# Side-chain replacements in a minibinder against a YgiT-type zinc finger protein

The target is the YgiT-type zinc finger protein from an Anaerolineales bacterium.

Target sequence: MKDERDICPTCGSEMTDKIIDYSDWNDGHLLVVRDVPVRECQAGGHRFFSARVARALERLFELDRQRKLEPIETMEVPVVKLELVA

Starting binder sequence: SQERRELLEFLDDVFANFVFLANQTARQDPSVSAGDAAALIRAMFRAVDNPYSERAMREAVALVRRLSKLETPARMMIGLVRRGRRVVRALQ

Backbone model:
Amino acid sequence: MKDERDICPTCGSEMTDKIIDYSDWNDGHLLVVRDVPVRECQAGGHRFFSARVARALERLFELDRQRKLEPIETMEVPVVKLELVA
Amino acid sequence: SQERRELLEFLDDVFANFVFLANQTARQDPSVSAGDAAALIRAMFRAVDNPYSERAMREAVALVRRLSKLETPARMMIGLVRRGRRVVRALQ
């Protein structure tokens, strides 16, 4: 009997433990969280957090919205506009 | 039993993922209202409560497709609840 945690329900491939950088938009800016443990499927890259990690991410994103989060570093991110050429 | 403890822990994991991602989706996507996020959360609770209801499943799937970040945790929640119910019945 396979554990539900071992098989990706979206693609059916095996999930493995990884440490990733998680990034997402938050209140109009990009927040990057380093060293996030996840389970990720091998074929599709689908990700799943433990409850502890998910709750820690929610707290970090809330602290960031309150301007109480002190970053350990910043990144330069190029911002461009899509230009459609006829 | 250890199997039941593992299922309950996994349900907690799936629920926490769903809440986090649903809230992030609602905050950052102007096409997704607070009402849409609440409707998705309610649809997922209905599907978890009765994972064999065709109506509840269709509602959950339709909303998940609009909010693709939630597809994996939503499918895990539904699958786990269905598997958990089969295990409980087999133990009776």
């Amino acid at each position: 009997m396979k554990d539900e945690r071992d098989i990706c329900p979206t693609c059916g491939s095996e999930m493995t433990d990884k440490i990733i950088d998680y990034s997402d938009w938050n209140d109009g800016h990009l927040l990057v969280v380093r060293d996030v443990p996840v389970r990720e499927c091998q074929a599709g890259g689908h990700r799943f957090f433990s409850a502890r990690v998910a709750r820690a991410l929610e707290r970090l994103f809330e602290l960031d919205r309150q301007r109480k989060l002190e970053p350990i570093e910043t990144m330069e991110v190029p911002v461009v506009k899509l230009e459609l050429v006829a | 039993s250890q199997e039941r403890r593992e299922l309950l822990e996994f349900l907690d994991d799936v629920f926490a993922n769903f809440v986090f991602l649903a809230n992030q989706t609602a905050r950052q996507d102007p096409s997704v209202s607070a009402g849409d996020a609440a409707a998705l959360i309610r649809a997922m609770f209905r599907a978890v409560d009765n994972p064999y209801s065709e109506r509840a499943m269709r509602e959950a799937v339709a909303l998940v497709r609009r909010l693709s970040k939630l597809e994996t945790p939503a499918r895990m929640m539904i699958g786990l609840v269905r598997r958990g119910r089969r295990v409980v019945r087999a133990l009776q």

Every structure and binding effect described here is predicted by computer rather than measured in a laboratory.

Step 1. Consider F10L, D49E and A90R. Binder F10 rests against target E4, R5 and F48, while the other two make no steady contact. Do these replacements raise, lower or preserve binding? Prediction: They raise it, and this variant becomes the parent sequence for the next step. L10 touches only target R5, and binder E49 and R90 find no steady partner, so the contacts do not explain the gain.

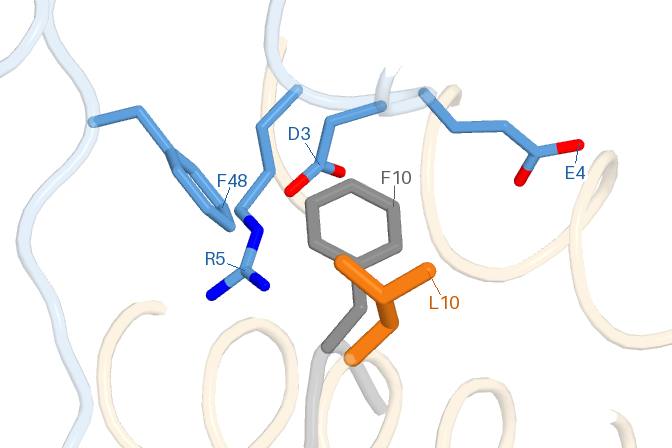
F10L near target D3, E4, R5 and F48, with the old side chain gray, the new one orange and target residues blue. The close-ups each come from a single predicted structure, whose polar contacts are dashed; the text goes by what most predictions agree on, which may be fewer bonds.

Step 2. Binder Q24 hydrogen-bonds to target D24, R65 and the W25 backbone and touches F61. Binder R27 lies against target R65, and binder M76 against P9. Would you expect Q24R, R27W and M76L to loosen the binder's hold? Prediction: Yes, it loosens, and the parent sequence stays. No reliable pose emerges. Arginine may be unable to reproduce the glutamine's hydrogen bonds, though any of the three could be responsible.

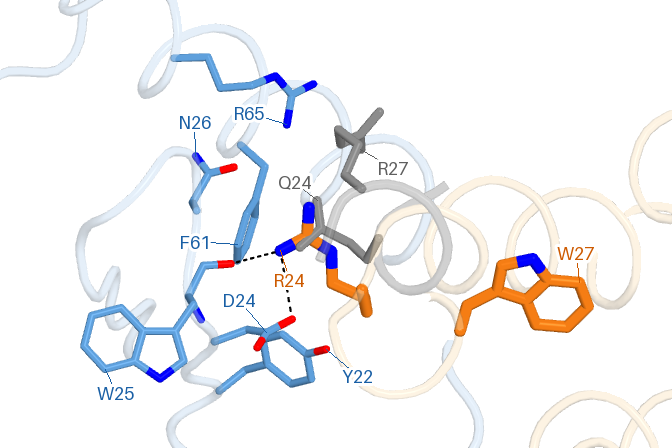
Q24R and R27W beside target D24, W25, F61 and R65.

Step 3. Binder L10, R27 and R75 touch target R5, R65 and T10 respectively, and binder L80 has no steady partner. Do L10M, R27E, R75M and L80E strengthen binding? Prediction: No, binding gets weaker. The binder cannot be placed with confidence. Glutamate at 27 should relieve repulsion from target R65, but a charge in place of the greasy L80 might cost more.

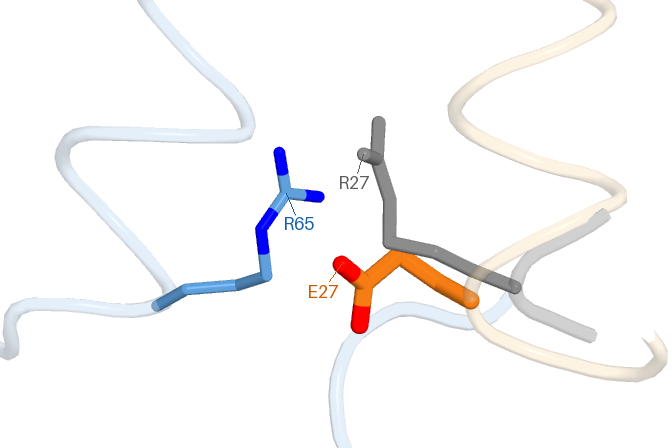
R27E next to target R65.

Step 4. Binder V19 grazes target E58, while binder R27 and M76 meet target R65 and P9. After V19D, R27Q and M76Y, does the binder bind more or less avidly? Prediction: Much less avidly, it seems. The new contacts are uncertain, but an aspartate beside the target's acidic E58 is a plausible source of repulsion.

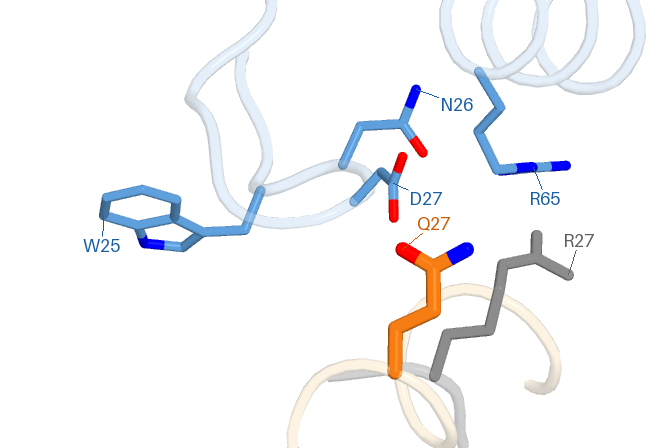
R27Q near target W25, N26, D27 and R65.

Step 5. Binder F20, on helix 1, nestles among target Y22, F49, L57, E58 and F61. With F20K, is binding tightened or loosened? Prediction: Greatly loosened, by the look of it. This lone replacement leaves no dependable pose. The patch is mostly aromatic and nonpolar, so it probably suits a flat ring far better than a flexible chain whose charge must shed water to be buried.

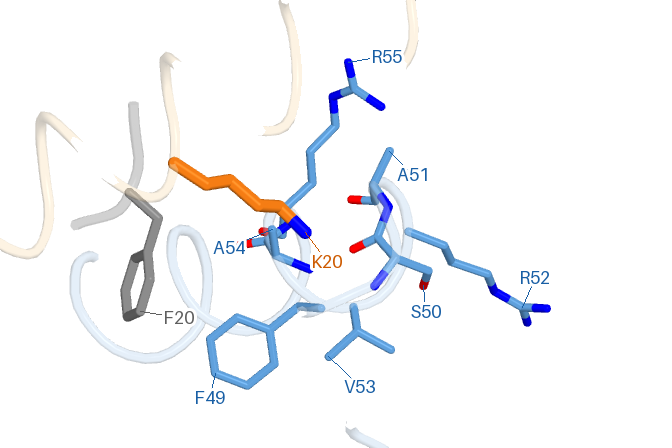
F20K overlaid on the parent's pose, with target F49 through R55.

Step 6. Binder N17 touches target F48 and F49 and hydrogen-bonds to the F49 backbone. Binder Q24 and Q28 both bond to target D24 and the W25 backbone. Do N17I, Q24Y and Q28F strengthen or weaken the complex? Prediction: They weaken it sharply. The geometry is unresolved. Removing three amides likely strands polar groups on the target, a loss that extra hydrophobic bulk does not repay.

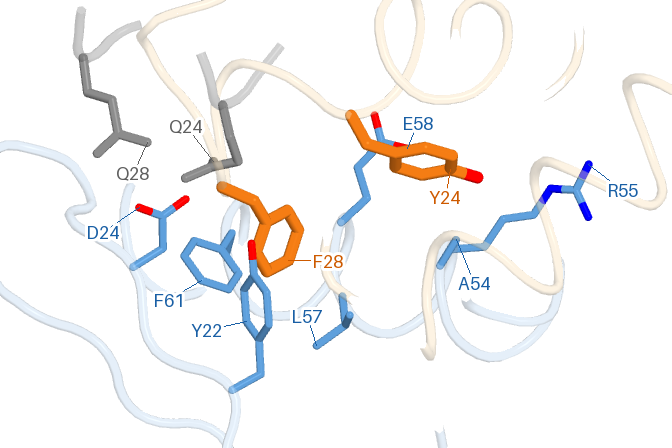
Q24Y and Q28F overlaid on the parent's pose, near target Y22, D24, E58 and F61.

Step 7. Consider L10F, F20Y and K69E. Binder L10 touches target R5, binder F20 fills the aromatic patch, and K69, in a binder loop, has no steady contact. Is binding raised, lowered or preserved? Prediction: Lowered, by a lot. No trustworthy pose shows why. Tyrosine's hydroxyl may be awkward to bury, but this step also undoes an earlier replacement and reverses a charge.

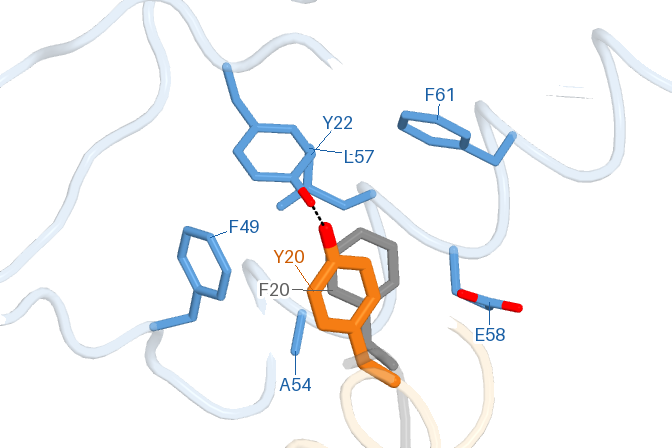
F20Y among target Y22, F49, L57 and F61.

Step 8. Binder V14 touches target F48, binder R27 touches R65, and binder Q28 bonds to D24 and the W25 backbone. Would you expect V14F, R27L and Q28R to loosen the hold? Prediction: Yes, it loosens. The new arrangement is uncertain. Phenylalanine might crowd target F48 where the compact valine fits, although its effect is not isolated.

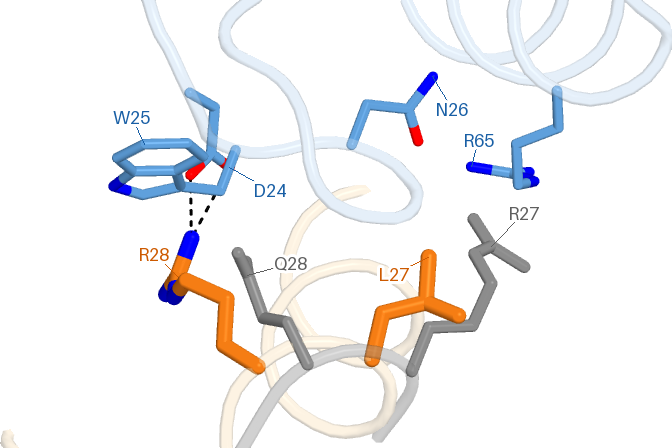
Q28R and R27L beside target D24, W25, N26 and R65.

Step 9. Binder V19 brushes target E58, binder Q24 bonds to target D24, W25 and R65, and binder M76 rests on P9. Do V19D, Q24D and M76I strengthen binding? Prediction: No, binding gets far weaker. No clear pose results. Both new aspartates would face acidic target residues, E58 and D24, making repulsion a reasonable guess.

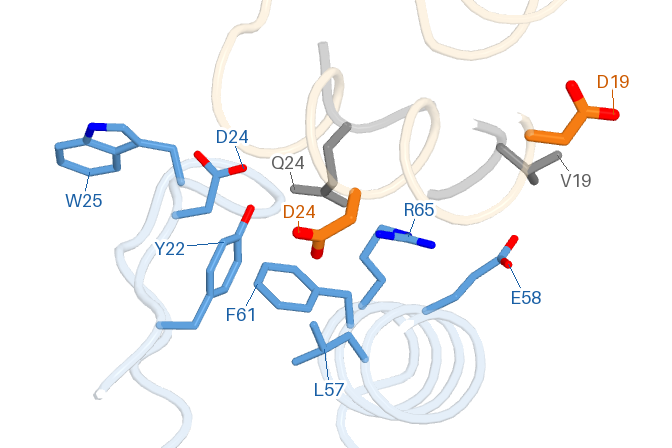
Q24D and V19D overlaid on the parent's pose, near target D24, W25, E58 and R65.

Step 10. Binder L10 meets target R5, binder A16 meets A51, and binder F20 occupies the aromatic patch, while binder L80 has no steady contact. After L10R, A16P, F20L and L80F, does the binder bind more or less avidly? Prediction: Far less avidly, it seems. Contacts cannot be assigned reliably. Proline probably disrupts helix 1, and leucine may fill the patch less fully than a ring.

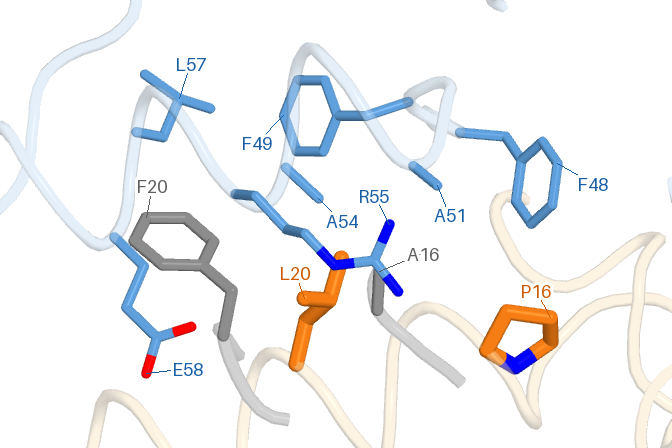
F20L and A16P overlaid on the parent's pose, near target F49, A51, L57 and E58.

Step 11. Binder D13 forms a salt bridge with target R5, touches F48 and S50, and hydrogen-bonds to the A51 backbone. With D13I, is binding tightened or loosened? Prediction: Loosened, by the look of it. The pose becomes doubtful. Isoleucine's side chain cannot hydrogen-bond, so losing the link to the target's backbone is a likely cause.

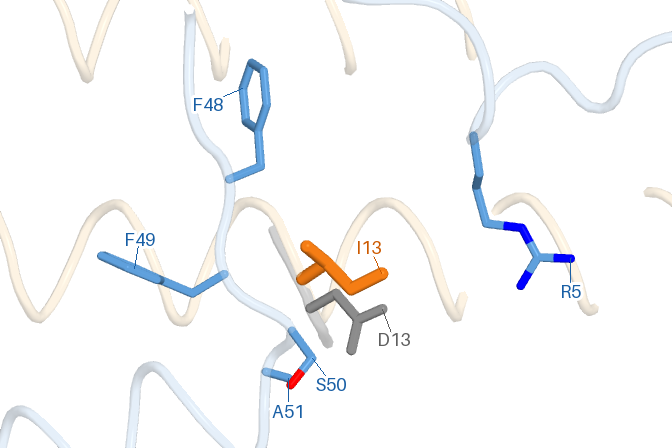
D13I near target R5, F48, S50 and A51.

Step 12. Binder R75, on helix 4, leans on target T10. Does R75E strengthen or weaken the complex? Prediction: It strengthens it greatly, and joins the parent sequence. E75 only grazes T10, so its own contact does not explain the gain. Elsewhere, binder L10 reaches target E4, and binder N23 touches and hydrogen-bonds to target E58. Meanwhile binder D13, R27 and Q28 lose contacts with target F48, R65 and the W25 backbone respectively. The benefit may come from the whole interface settling differently.

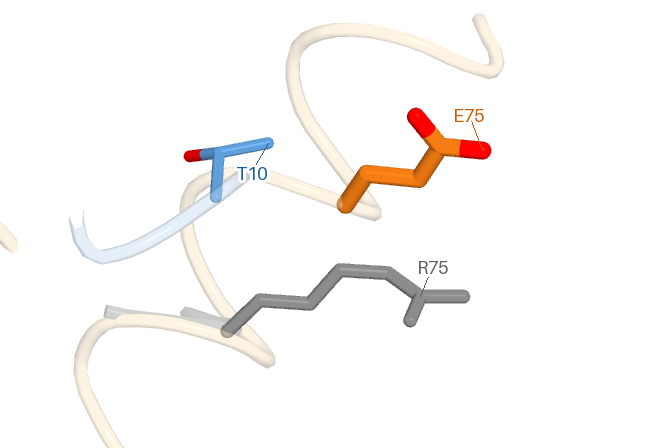
R75E beside target T10, with the earlier binder overlaid on the new pose.

Step 13. Consider D13N, G35E and R83Q. Binder D13 touches target S50 and bonds to the A51 backbone, and binder G35 has no steady partner. Binder R83 forms a salt bridge with target E4, bonds to the E4 and I7 backbones and touches P9. Is binding raised, lowered or preserved? Prediction: Roughly preserved, and the parent sequence stays. N13 keeps both contacts, suggesting that hydrogen bonding matters more there than charge. Q83 retains the E4 backbone bond and the P9 contact, which may be enough.

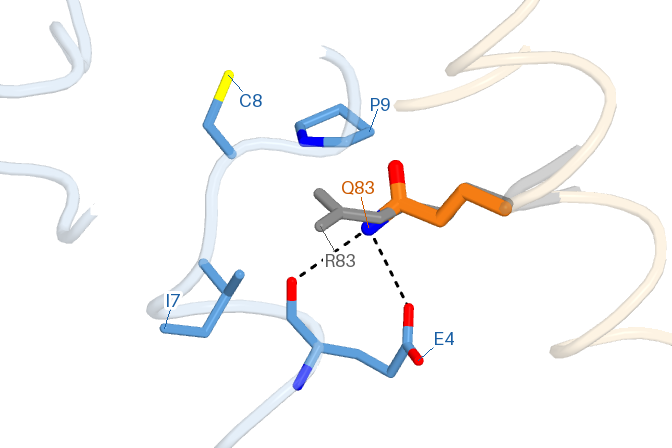
R83Q near target E4, I7, C8 and P9.

Step 14. Binder L10 now touches target M1 and E4, and binder R27 pairs with target E58 while lying on N26 and F61. Binder L80 meets target F48, and binder R83 holds E4, I7 and P9. Would you expect L10E, R27Q, L80I and R83F to loosen the hold? Prediction: Yes, it loosens considerably. E10 touches target R5, Q27 bonds to N26 and the W25 and D27 backbones, I80 keeps F48, and F83 rests on R5, P9 and F48. These contacts apparently cannot offset the lost salt bridges to target E58 and E4 and the lost backbone bonds from position 83.

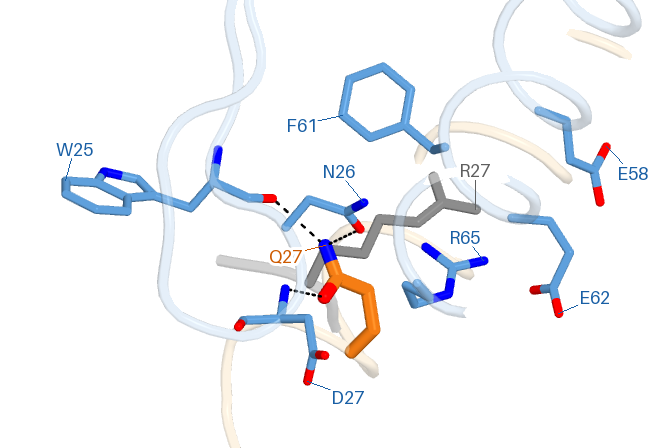
R27Q among target W25, N26, D27, E58 and F61.

Step 15. Binder L10 touches target M1 and E4, and binder V14 now lacks a steady contact. Binder Q28 hydrogen-bonds to target D24, and binder E75 grazes T10. Do L10Y, V14I, Q28R and E75R strengthen binding? Prediction: Yes, they strengthen it, and all four enter the parent sequence. Y10 lies against target M1, R5 and F48, and I14 also reaches F48. R28 forms a salt bridge with target D24, and R75 returns to T10. Fuller packing around F48 and the new charge pair are plausible reasons, though neither is tested alone. Since step 12 is reversed here, glutamate at 75 is evidently not essential.

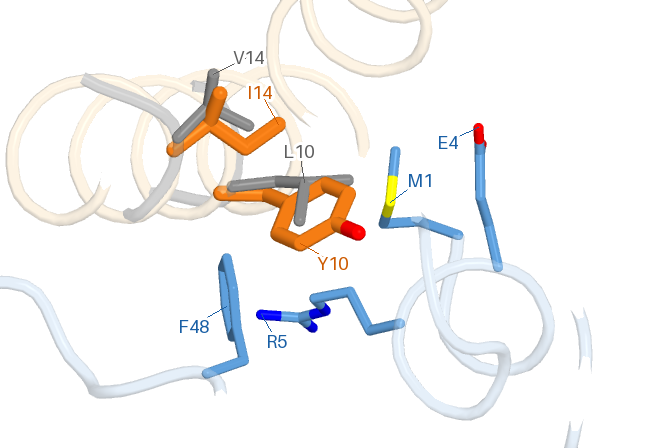
L10Y and V14I beside target M1, E4, R5 and F48.

Step 16. Binder L7 touches target M1, binder A16 sits against target A51 and R55, and binder G79 skims P9. After L7V, A16W and G79F, does the binder bind more or less avidly? Prediction: Much less avidly, it seems. V7 loses M1, while W16 and F79 gain no partners. Binder R75 and M76 let go of target T10, and M76 also loses H46. Large rings at two formerly small positions may prop the surfaces apart.

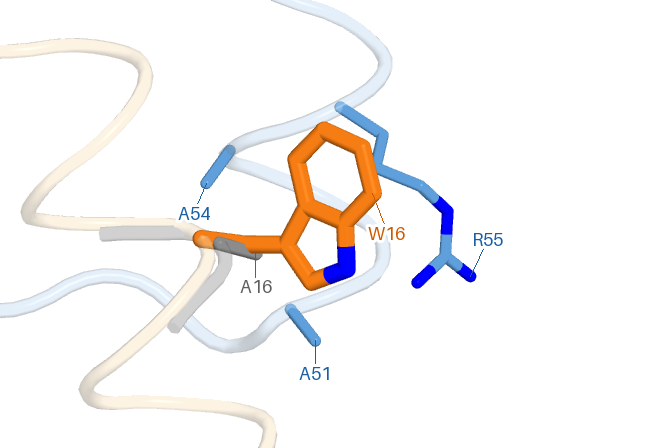
A16W near target A51, A54 and R55.

Step 17. Binder M76 lies across target T10, H46 and R47. With M76L, is binding tightened or loosened? Prediction: Seemingly neither, and the parent sequence keeps methionine. L76 touches only H46, which suggests the other two contacts contribute little.

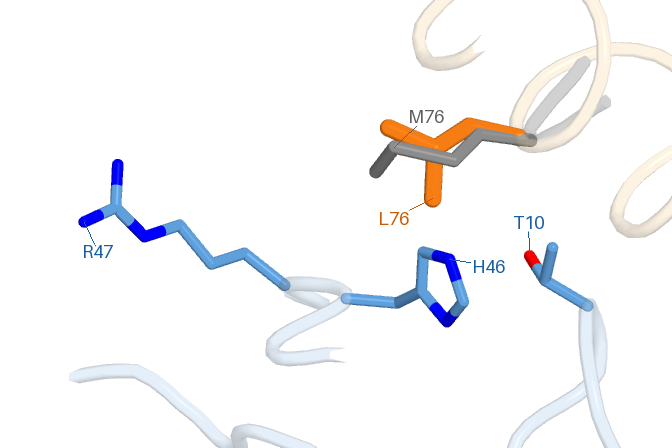
M76L beside target T10, H46 and R47.

Step 18. Binder D13 touches target F48 and S50 and bonds to the A51 backbone, and binder F20 fills the aromatic patch. Binder R86 pairs with target E4, and binder V87 brushes M1. Do D13T, F20N, R86L and V87P strengthen or weaken the complex? Prediction: They weaken it severely. No convincing pose remains. Losing the ring at 20 is a likely cause, as in step 5, and a proline in helix 4 may add to the damage.

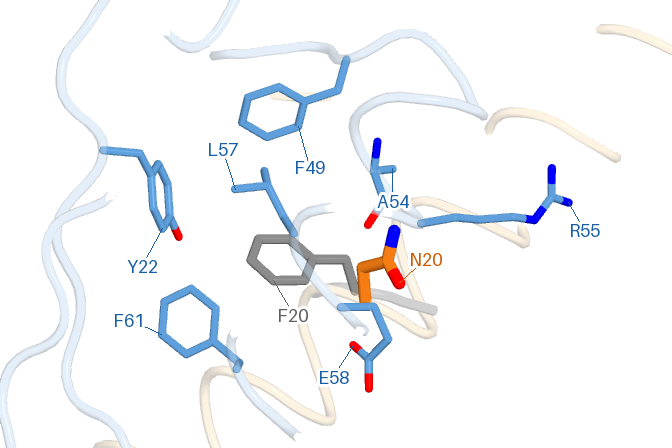
F20N overlaid on the parent's pose, among target Y22, F49, L57 and F61.

The best design overall comes from step 15, and it is predicted to bind far better than the start. Its net replacements are F10Y, V14I, Q28R, D49E and A90R.

Final sequence: SQERRELLEYLDDIFANFVFLANQTARRDPSVSAGDAAALIRAMFRAVENPYSERAMREAVALVRRLSKLETPARMMIGLVRRGRRVVRRLQ

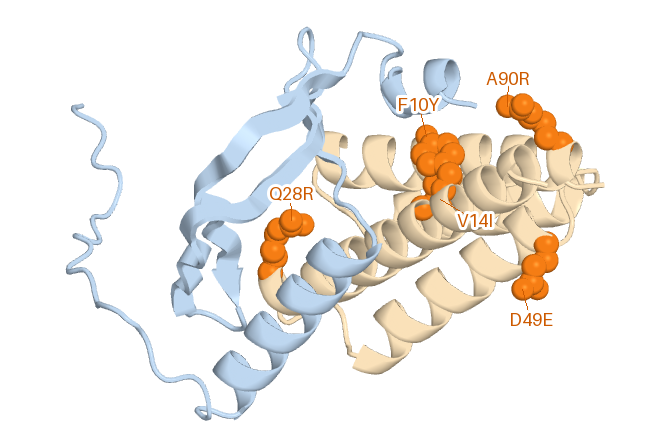
The final complex, with the target pale blue, the binder pale orange and side chains that differ from the start as orange spheres.

The predictions favor an interface carried mainly by binder helix 1. Its clearest requirement is phenylalanine at 20, set among target Y22, F49, L57 and F61: every variant that changes it fares far worse, although only lysine is tried alone. Binder position 13 appears to need a small polar side chain, aspartate or asparagine, that bonds to the target's A51 backbone. The amides of binder N17, N23 and Q24 supply further hydrogen bonds, while binder Y10, I14 and L80 gather around target F48.

Around this core, the best model meets the target's acids with arginines: binder R27 with E58, R28 with D24, and R83, R86 and R90 with E4. Helix 4 allows some latitude, accepting arginine or glutamate at 75 depending on context, leucine at 76 and glutamine at 83. The predictions argue against lysine at 20 and isoleucine at 13. More tentatively, because these come in combinations, they disfavor acids at 19 and 24, bulky rings at 14, 16 and 79, hydrophobic substitutes for the hydrogen-bonding amides, and proline in either contact helix.